# A minibinder against a bacterial methylated-DNA--protein-cysteine methyltransferase

Target sequence: MKTGSAPCTIYFRSPIGPVRLMGTESSLTALDFIEKMGTDDTPNPPAVLKETYAQLDGYFKGHRTVFSLPLAPEGTEFQQKVWRELKKIPFGQTAAYGDIARAMGRPKAYRAVGGANNKNPISIIIPCHRIVGSDKTLTGYGGGLWRKAWLLKHEKIKIVDDRILS

Starting binder, 75 residues: SAKEELKKLFEELKKELKPEQVDFIFWLVNRNKVEEAIQFIKNLIEYYADDPEAQKILKKALEVAKEWREELKSQ

The target is a DNA repair enzyme. The site combines a helical face bearing Trp146, Ala149, Trp150, Lys153 and His154 with a loop running from Ser14 to Gly17. Target Arg13 lies at one edge, and the stretch from Ile159 to Asp162 at another.

From its second helix, the starting binder sets Glu20, Phe24 and Trp27 against the helical face. Its third helix brings Glu36 and Phe40 to the target's tryptophans, and Asn43, Glu46 and Tyr47 to the region around target Arg13 and Pro15. All structures and binding effects described here are computed, and none was measured in an experiment.

## The charged edges

The first variant, K33R with E46K, is predicted to weaken binding greatly. In the starting design, binder Lys33 forms a salt bridge with target Asp162, and binder Glu46 forms another with target Arg13. The variant cannot be placed reliably, so its contacts are unknown. Arginine preserves the charge at position 33, whereas lysine at 46 puts a positive charge where an acid faced Arg13, making that reversal the likelier cause.

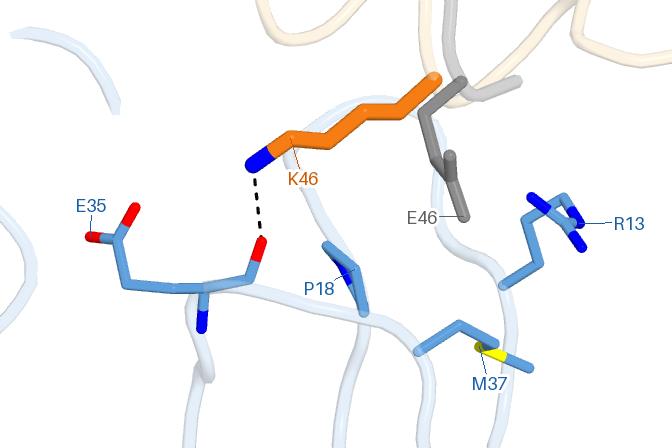
E46K beside target Arg13, Pro18, Glu35 and Met37, with the old side chain in gray, the new one in orange and target residues in blue. The close-ups each come from a single predicted structure, whose polar contacts are dashed; only those that persist from model to model count as bonds in the text.

Pairing E20K with E36R is expected to reduce affinity relative to the start. Binder Glu20 lay against target Trp150 and hydrogen-bonded to His154; the lysine instead sits near the like charge of target Lys156. Binder Arg36 still meets target Trp146, but binder Phe40 loses that ring. Binder Asn43 also loses contacts with target Pro15 and Ile16, although binder Leu44 now reaches Pro15. Repulsion and disturbed packing may both contribute.

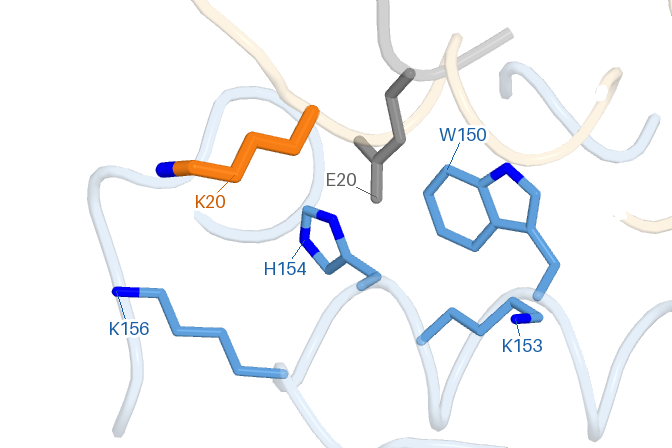
E20K with target Trp150, Lys153, His154 and Lys156.

R31K with E46K comes out far behind the start in the prediction. Binder Arg31 only grazed target Asp161, and lysine keeps its charge. There is no dependable pose to inspect, but E46K has now fared badly alongside two different conservative changes, which strengthens the suspicion that target Arg13 needs its acidic partner.

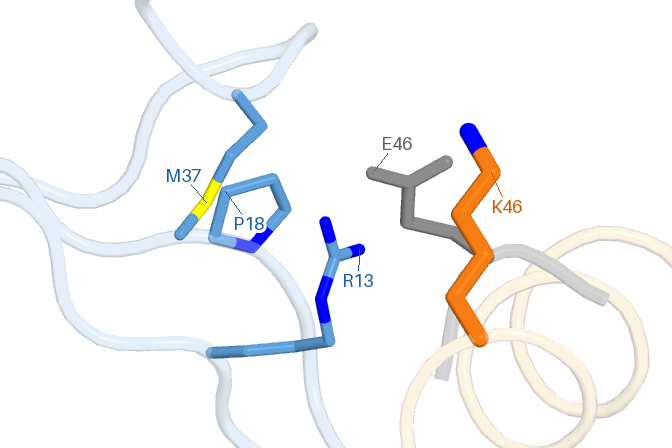
E46K with target Arg13, Pro18 and Met37.

## The helical face

E20L with W27E leaves predicted binding essentially unchanged, and the starting design remains the running best. Binder Leu20 gives up the hydrogen bond to target His154 but lies against Trp150, Lys153 and His154. Binder Trp27 covered target Ala149, Lys153 and Ile159; glutamate trades that packing for a salt bridge to Lys153. Another salt bridge appears between binder Arg31 and target Asp161. The gains and losses may simply offset one another.

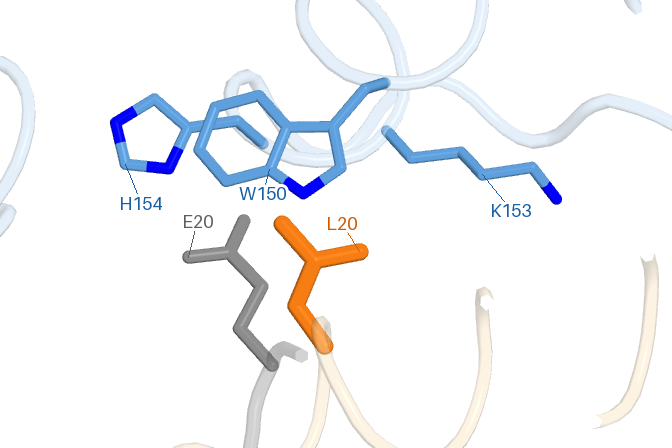
E20L with target Trp150, Lys153 and His154.

The combination of F24N and E46D gives a large predicted loss. Binder Phe24 sat among target Trp146, Ala149, Trp150 and Lys153, a largely nonpolar surface that a small amide would cover poorly. Aspartate at binder position 46 retains the charge but has less reach toward target Arg13. With no trustworthy model of this complex, either change could be responsible.

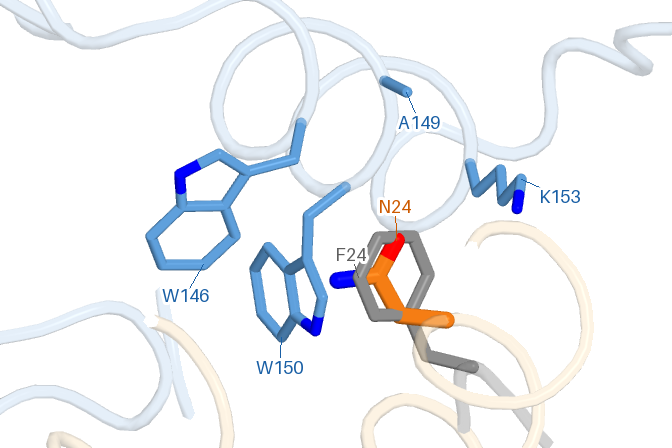
F24N among target Trp146, Ala149, Trp150 and Lys153.

F24P with R31H is expected to reduce affinity sharply. No well-defined binding arrangement emerges. Proline removes the aromatic ring and, lacking a backbone NH, tends to disrupt a helix. Since binder Arg31 made only glancing contact with target Asp161, position 24 is the more plausible source of trouble.

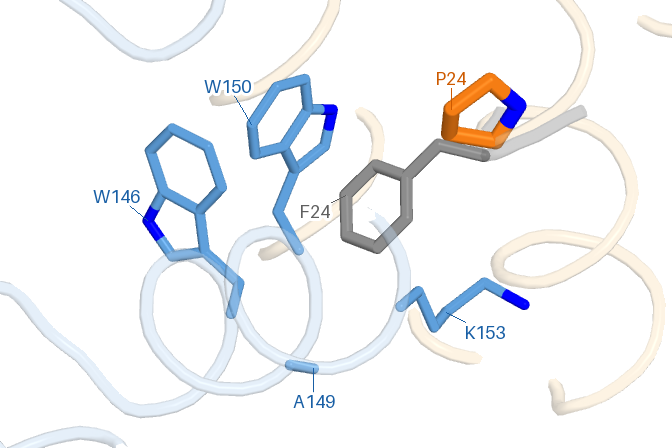
F24P, with the variant laid onto the earlier design's pose, beside target Trp146, Ala149, Trp150 and Lys153.

With F24D and E36V, the design falls far behind the start in the prediction. Its placement is again uncertain. In the original pose, aspartate would bring a charge against the target's tryptophans, where shedding water is costly. Valine also shortens the binder side chain that rested on target Trp146, and is less suited to a helix than glutamate.

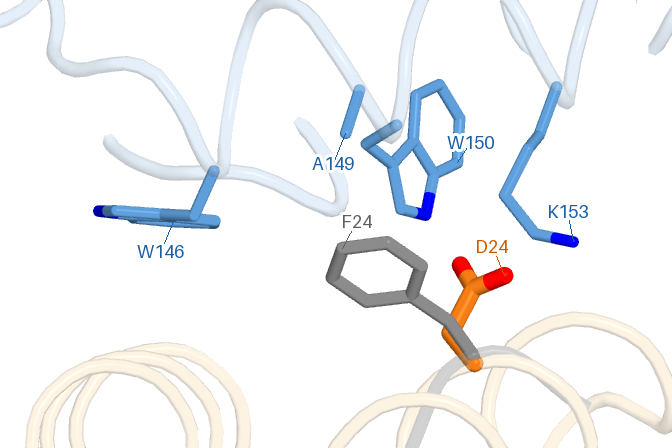
F24D, with the variant superposed on the earlier design's pose, near target Trp146, Ala149, Trp150 and Lys153.

Q21H with W27Y is predicted to strengthen binding greatly, and this variant becomes the running best. Binder Gln21 scarcely reached target Pro15, whereas histidine rests against it, a common pairing for an aromatic ring and proline. Binder Tyr27 keeps the tryptophan's contacts with target Ala149, Lys153 and Ile159 using a smaller ring.

The third helix adjusts too. Binder Phe40 gains target Ile16, binder Asn43 moves its hydrogen bonding from the backbone of target Pro15 and Gly17 to that of Ile16, and binder Glu46 loses a backbone hydrogen bond with target Arg13. A closer fit to the loop may explain the gain, but neither change can be credited alone.

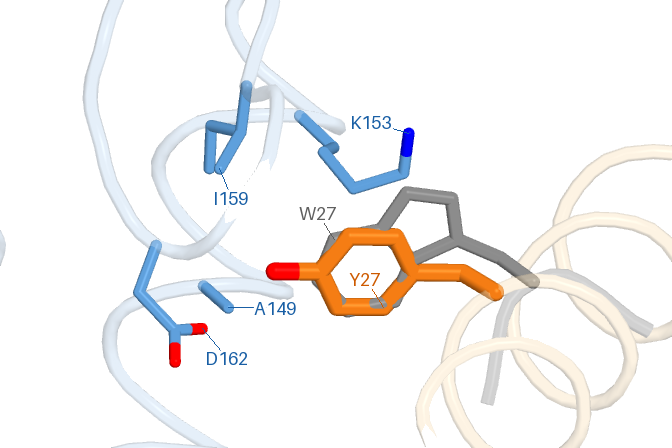
W27Y with target Ala149, Lys153, Ile159 and Asp162.

On this new background, Y27Q with E36N brings a large predicted loss. Binder Gln27 still touches target Lys153 but no longer Ala149 or Ile159, while binder Asn36 stays against target Trp146. The visible cost is nonpolar coverage at position 27. Glutamate was tolerated there earlier, but it offered a salt bridge in exchange and came with a different partner change.

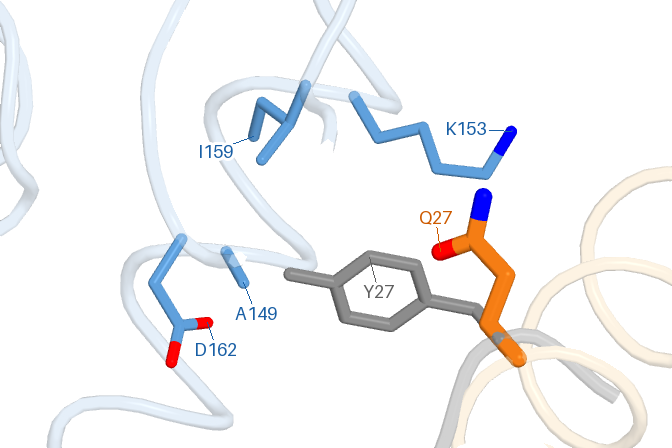
Y27Q with target Ala149, Lys153, Ile159 and Asp162.

F24Y together with Q39W is expected to reduce affinity severely. Both original binder residues touched target Trp146, and the variant has no reliable pose. Tyrosine adds a hydroxyl that may find neither room nor a partner, and tryptophan adds considerable bulk nearby. Crowding is a reasonable guess, though this pair cannot show whether tyrosine alone would be tolerated.

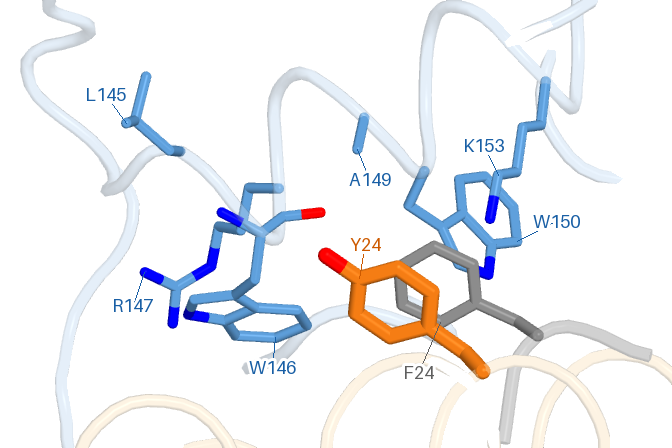
F24Y with target Leu145, Trp146, Arg147, Ala149, Trp150 and Lys153.

## The Pro15 loop and its surroundings

N43A with A49K comes out ahead in the prediction, and both changes join His21 and Tyr27 in the running best. Binder Ala43 stays against target Ile16, giving up the asparagine's hydrogen bond to that residue's backbone and its contact with Gly17. Alanine favors helices and has no polar side chain to bury, which may compensate.

Binder Ala49 had no persistent contact, while lysine lies along target Arg13 despite their like charges. Binder Glu46 also picks up target Met37. Added packing may outweigh the repulsion, but the contacts do not settle which change helps.

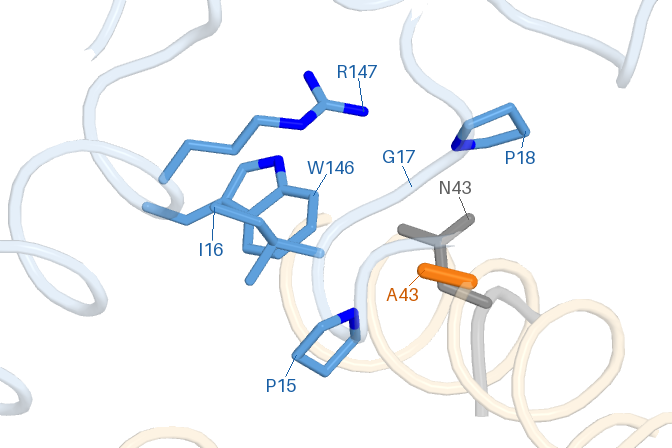
N43A with target Pro15, Ile16, Gly17, Pro18, Trp146 and Arg147.

E20I with H21N is predicted to weaken binding compared with the running best. The two binder positions roughly exchange partners: Ile20 meets target Pro15, while Asn21 leaves Pro15 for target Trp150, making a backbone hydrogen bond there. The hydrogen bond from binder Glu20 to target His154 disappears. New contacts from binder Tyr27 to target Ile159 and Asp162, and from binder Arg31 to target Asp161, apparently do not make up for the rearrangement.

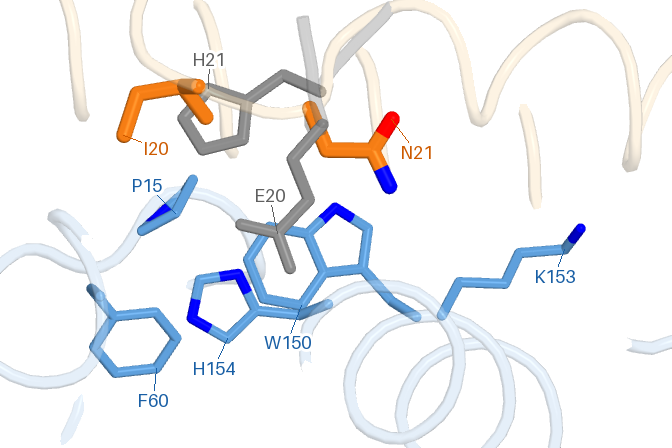
E20I and H21N, with the old binder laid onto the new pose, beside target Pro15, Phe60, Trp150, Lys153 and His154.

For Y27S with K49A, the result is a large predicted loss. In the running best, binder Tyr27 rests on target Lys153, which serine hardly reaches. Restoring binder Ala49 likewise removes most of that position's contact with target Arg13. Binder Phe40 loses target Ile16, and binder Glu46 exchanges its packing against target Arg13 and Met37 for contact with Pro18 and a backbone hydrogen bond with Arg13. Shortening both side chains seems to loosen two separate parts of the interface.

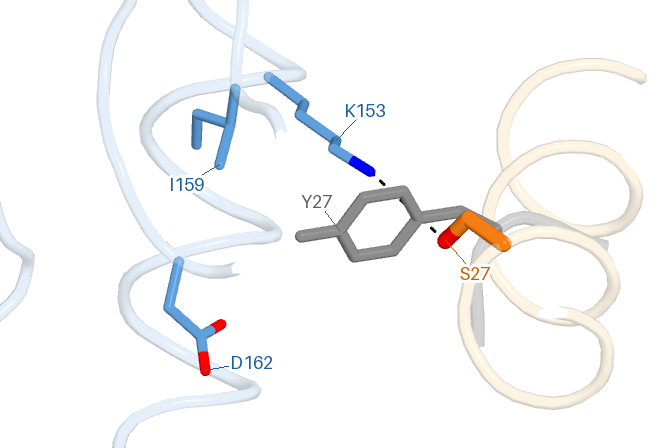
Y27S with target Lys153, Ile159 and Asp162.

## The binder's third helix

R31Y with Y47I is expected to reduce affinity greatly. Binder Tyr47 lay across target Arg13, Ser14 and Pro15. The variant adopts a different pose, with binder Ile47 against target Ser26, while binder Tyr31 loses even the arginine's faint contact with target Val160 and Asp161. A branched aliphatic side chain may be a poor substitute for a flat ring over this loop.

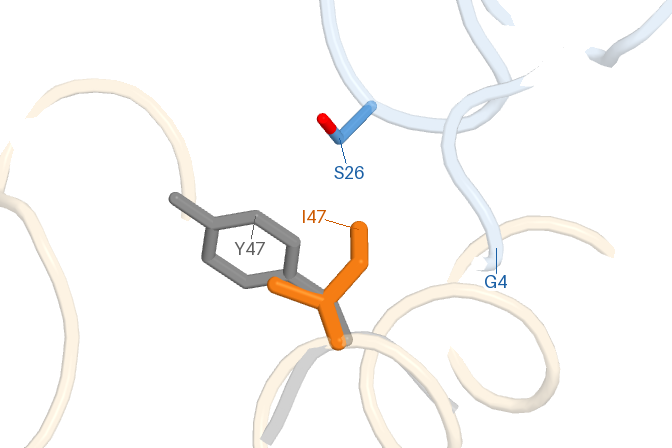
Y47I, with the old binder laid onto the new pose, near target Gly4 and Ser26.

Q39Y with Y47N lands far behind the running best in the prediction. Binder Gln39 both touched and hydrogen-bonded to target Trp146, but tyrosine finds no lasting partner. The pose changes again, and binder Asn47 merely brushes target Ser26. Two different replacements of binder Tyr47 now accompany a shifted pose, suggesting that it helps position the binder, although neither was tested alone.

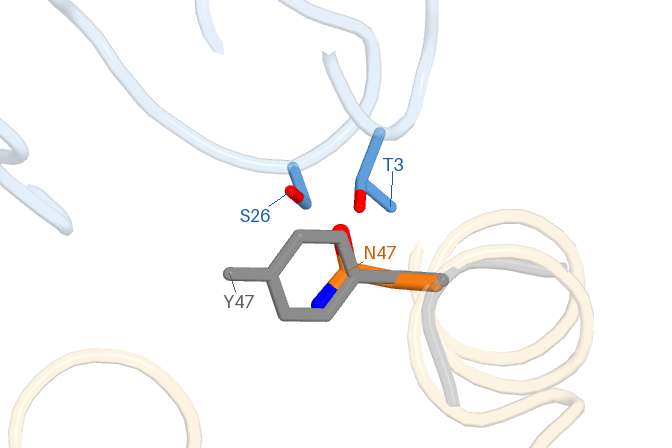
Y47N, with the old binder superposed on the new pose, near target Thr3 and Ser26.

## The interface as a whole

The best design overall carries Q21H, W27Y, N43A and A49K. It has a confidently modelled interface and a large predicted gain over the start.

Final sequence: SAKEELKKLFEELKKELKPEHVDFIFYLVNRNKVEEAIQFIKALIEYYKDDPEAQKILKKALEVAKEWREELKSQ

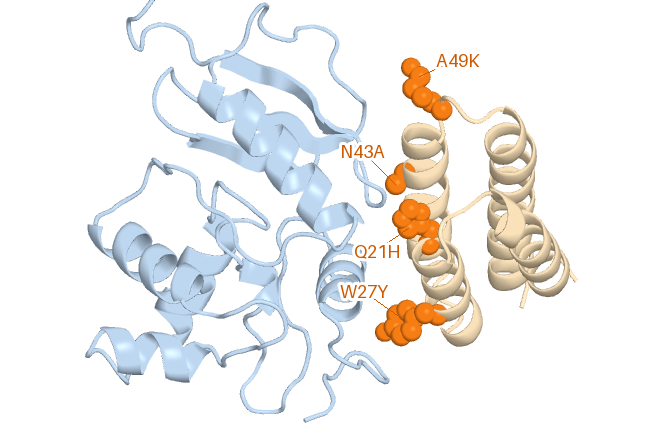
The whole final complex, with the target in pale blue, the binder in pale orange and side chains that differ from the start as orange spheres.

The predictions favor an aromatic center, with binder Phe24 and Phe40 against target Trp146 and Trp150. Around it, binder Glu20 hydrogen-bonds to target His154, binder Glu36 and Gln39 meet target Trp146, and binder Tyr27 covers target Lys153. Along the target's loop, the favored binder has a His21 ring on Pro15, a small Ala43 beside Ile16, and a Tyr47 ring spanning Arg13 to Pro15. At the edges, binder Glu46 pairs with target Arg13 and binder Lys33 with target Asp162.

Because the changes came in pairs, advice on single positions remains an inference. The predictions disfavor polar residues or proline at binder position 24, short or neutral nonaromatic polar side chains at 27, and removal of the ring at 47. They also disfavor lysine in place of binder Glu20 or Glu46, while accommodating it at loop position 49, where it can lie against target Arg13 with the Glu46 salt bridge intact.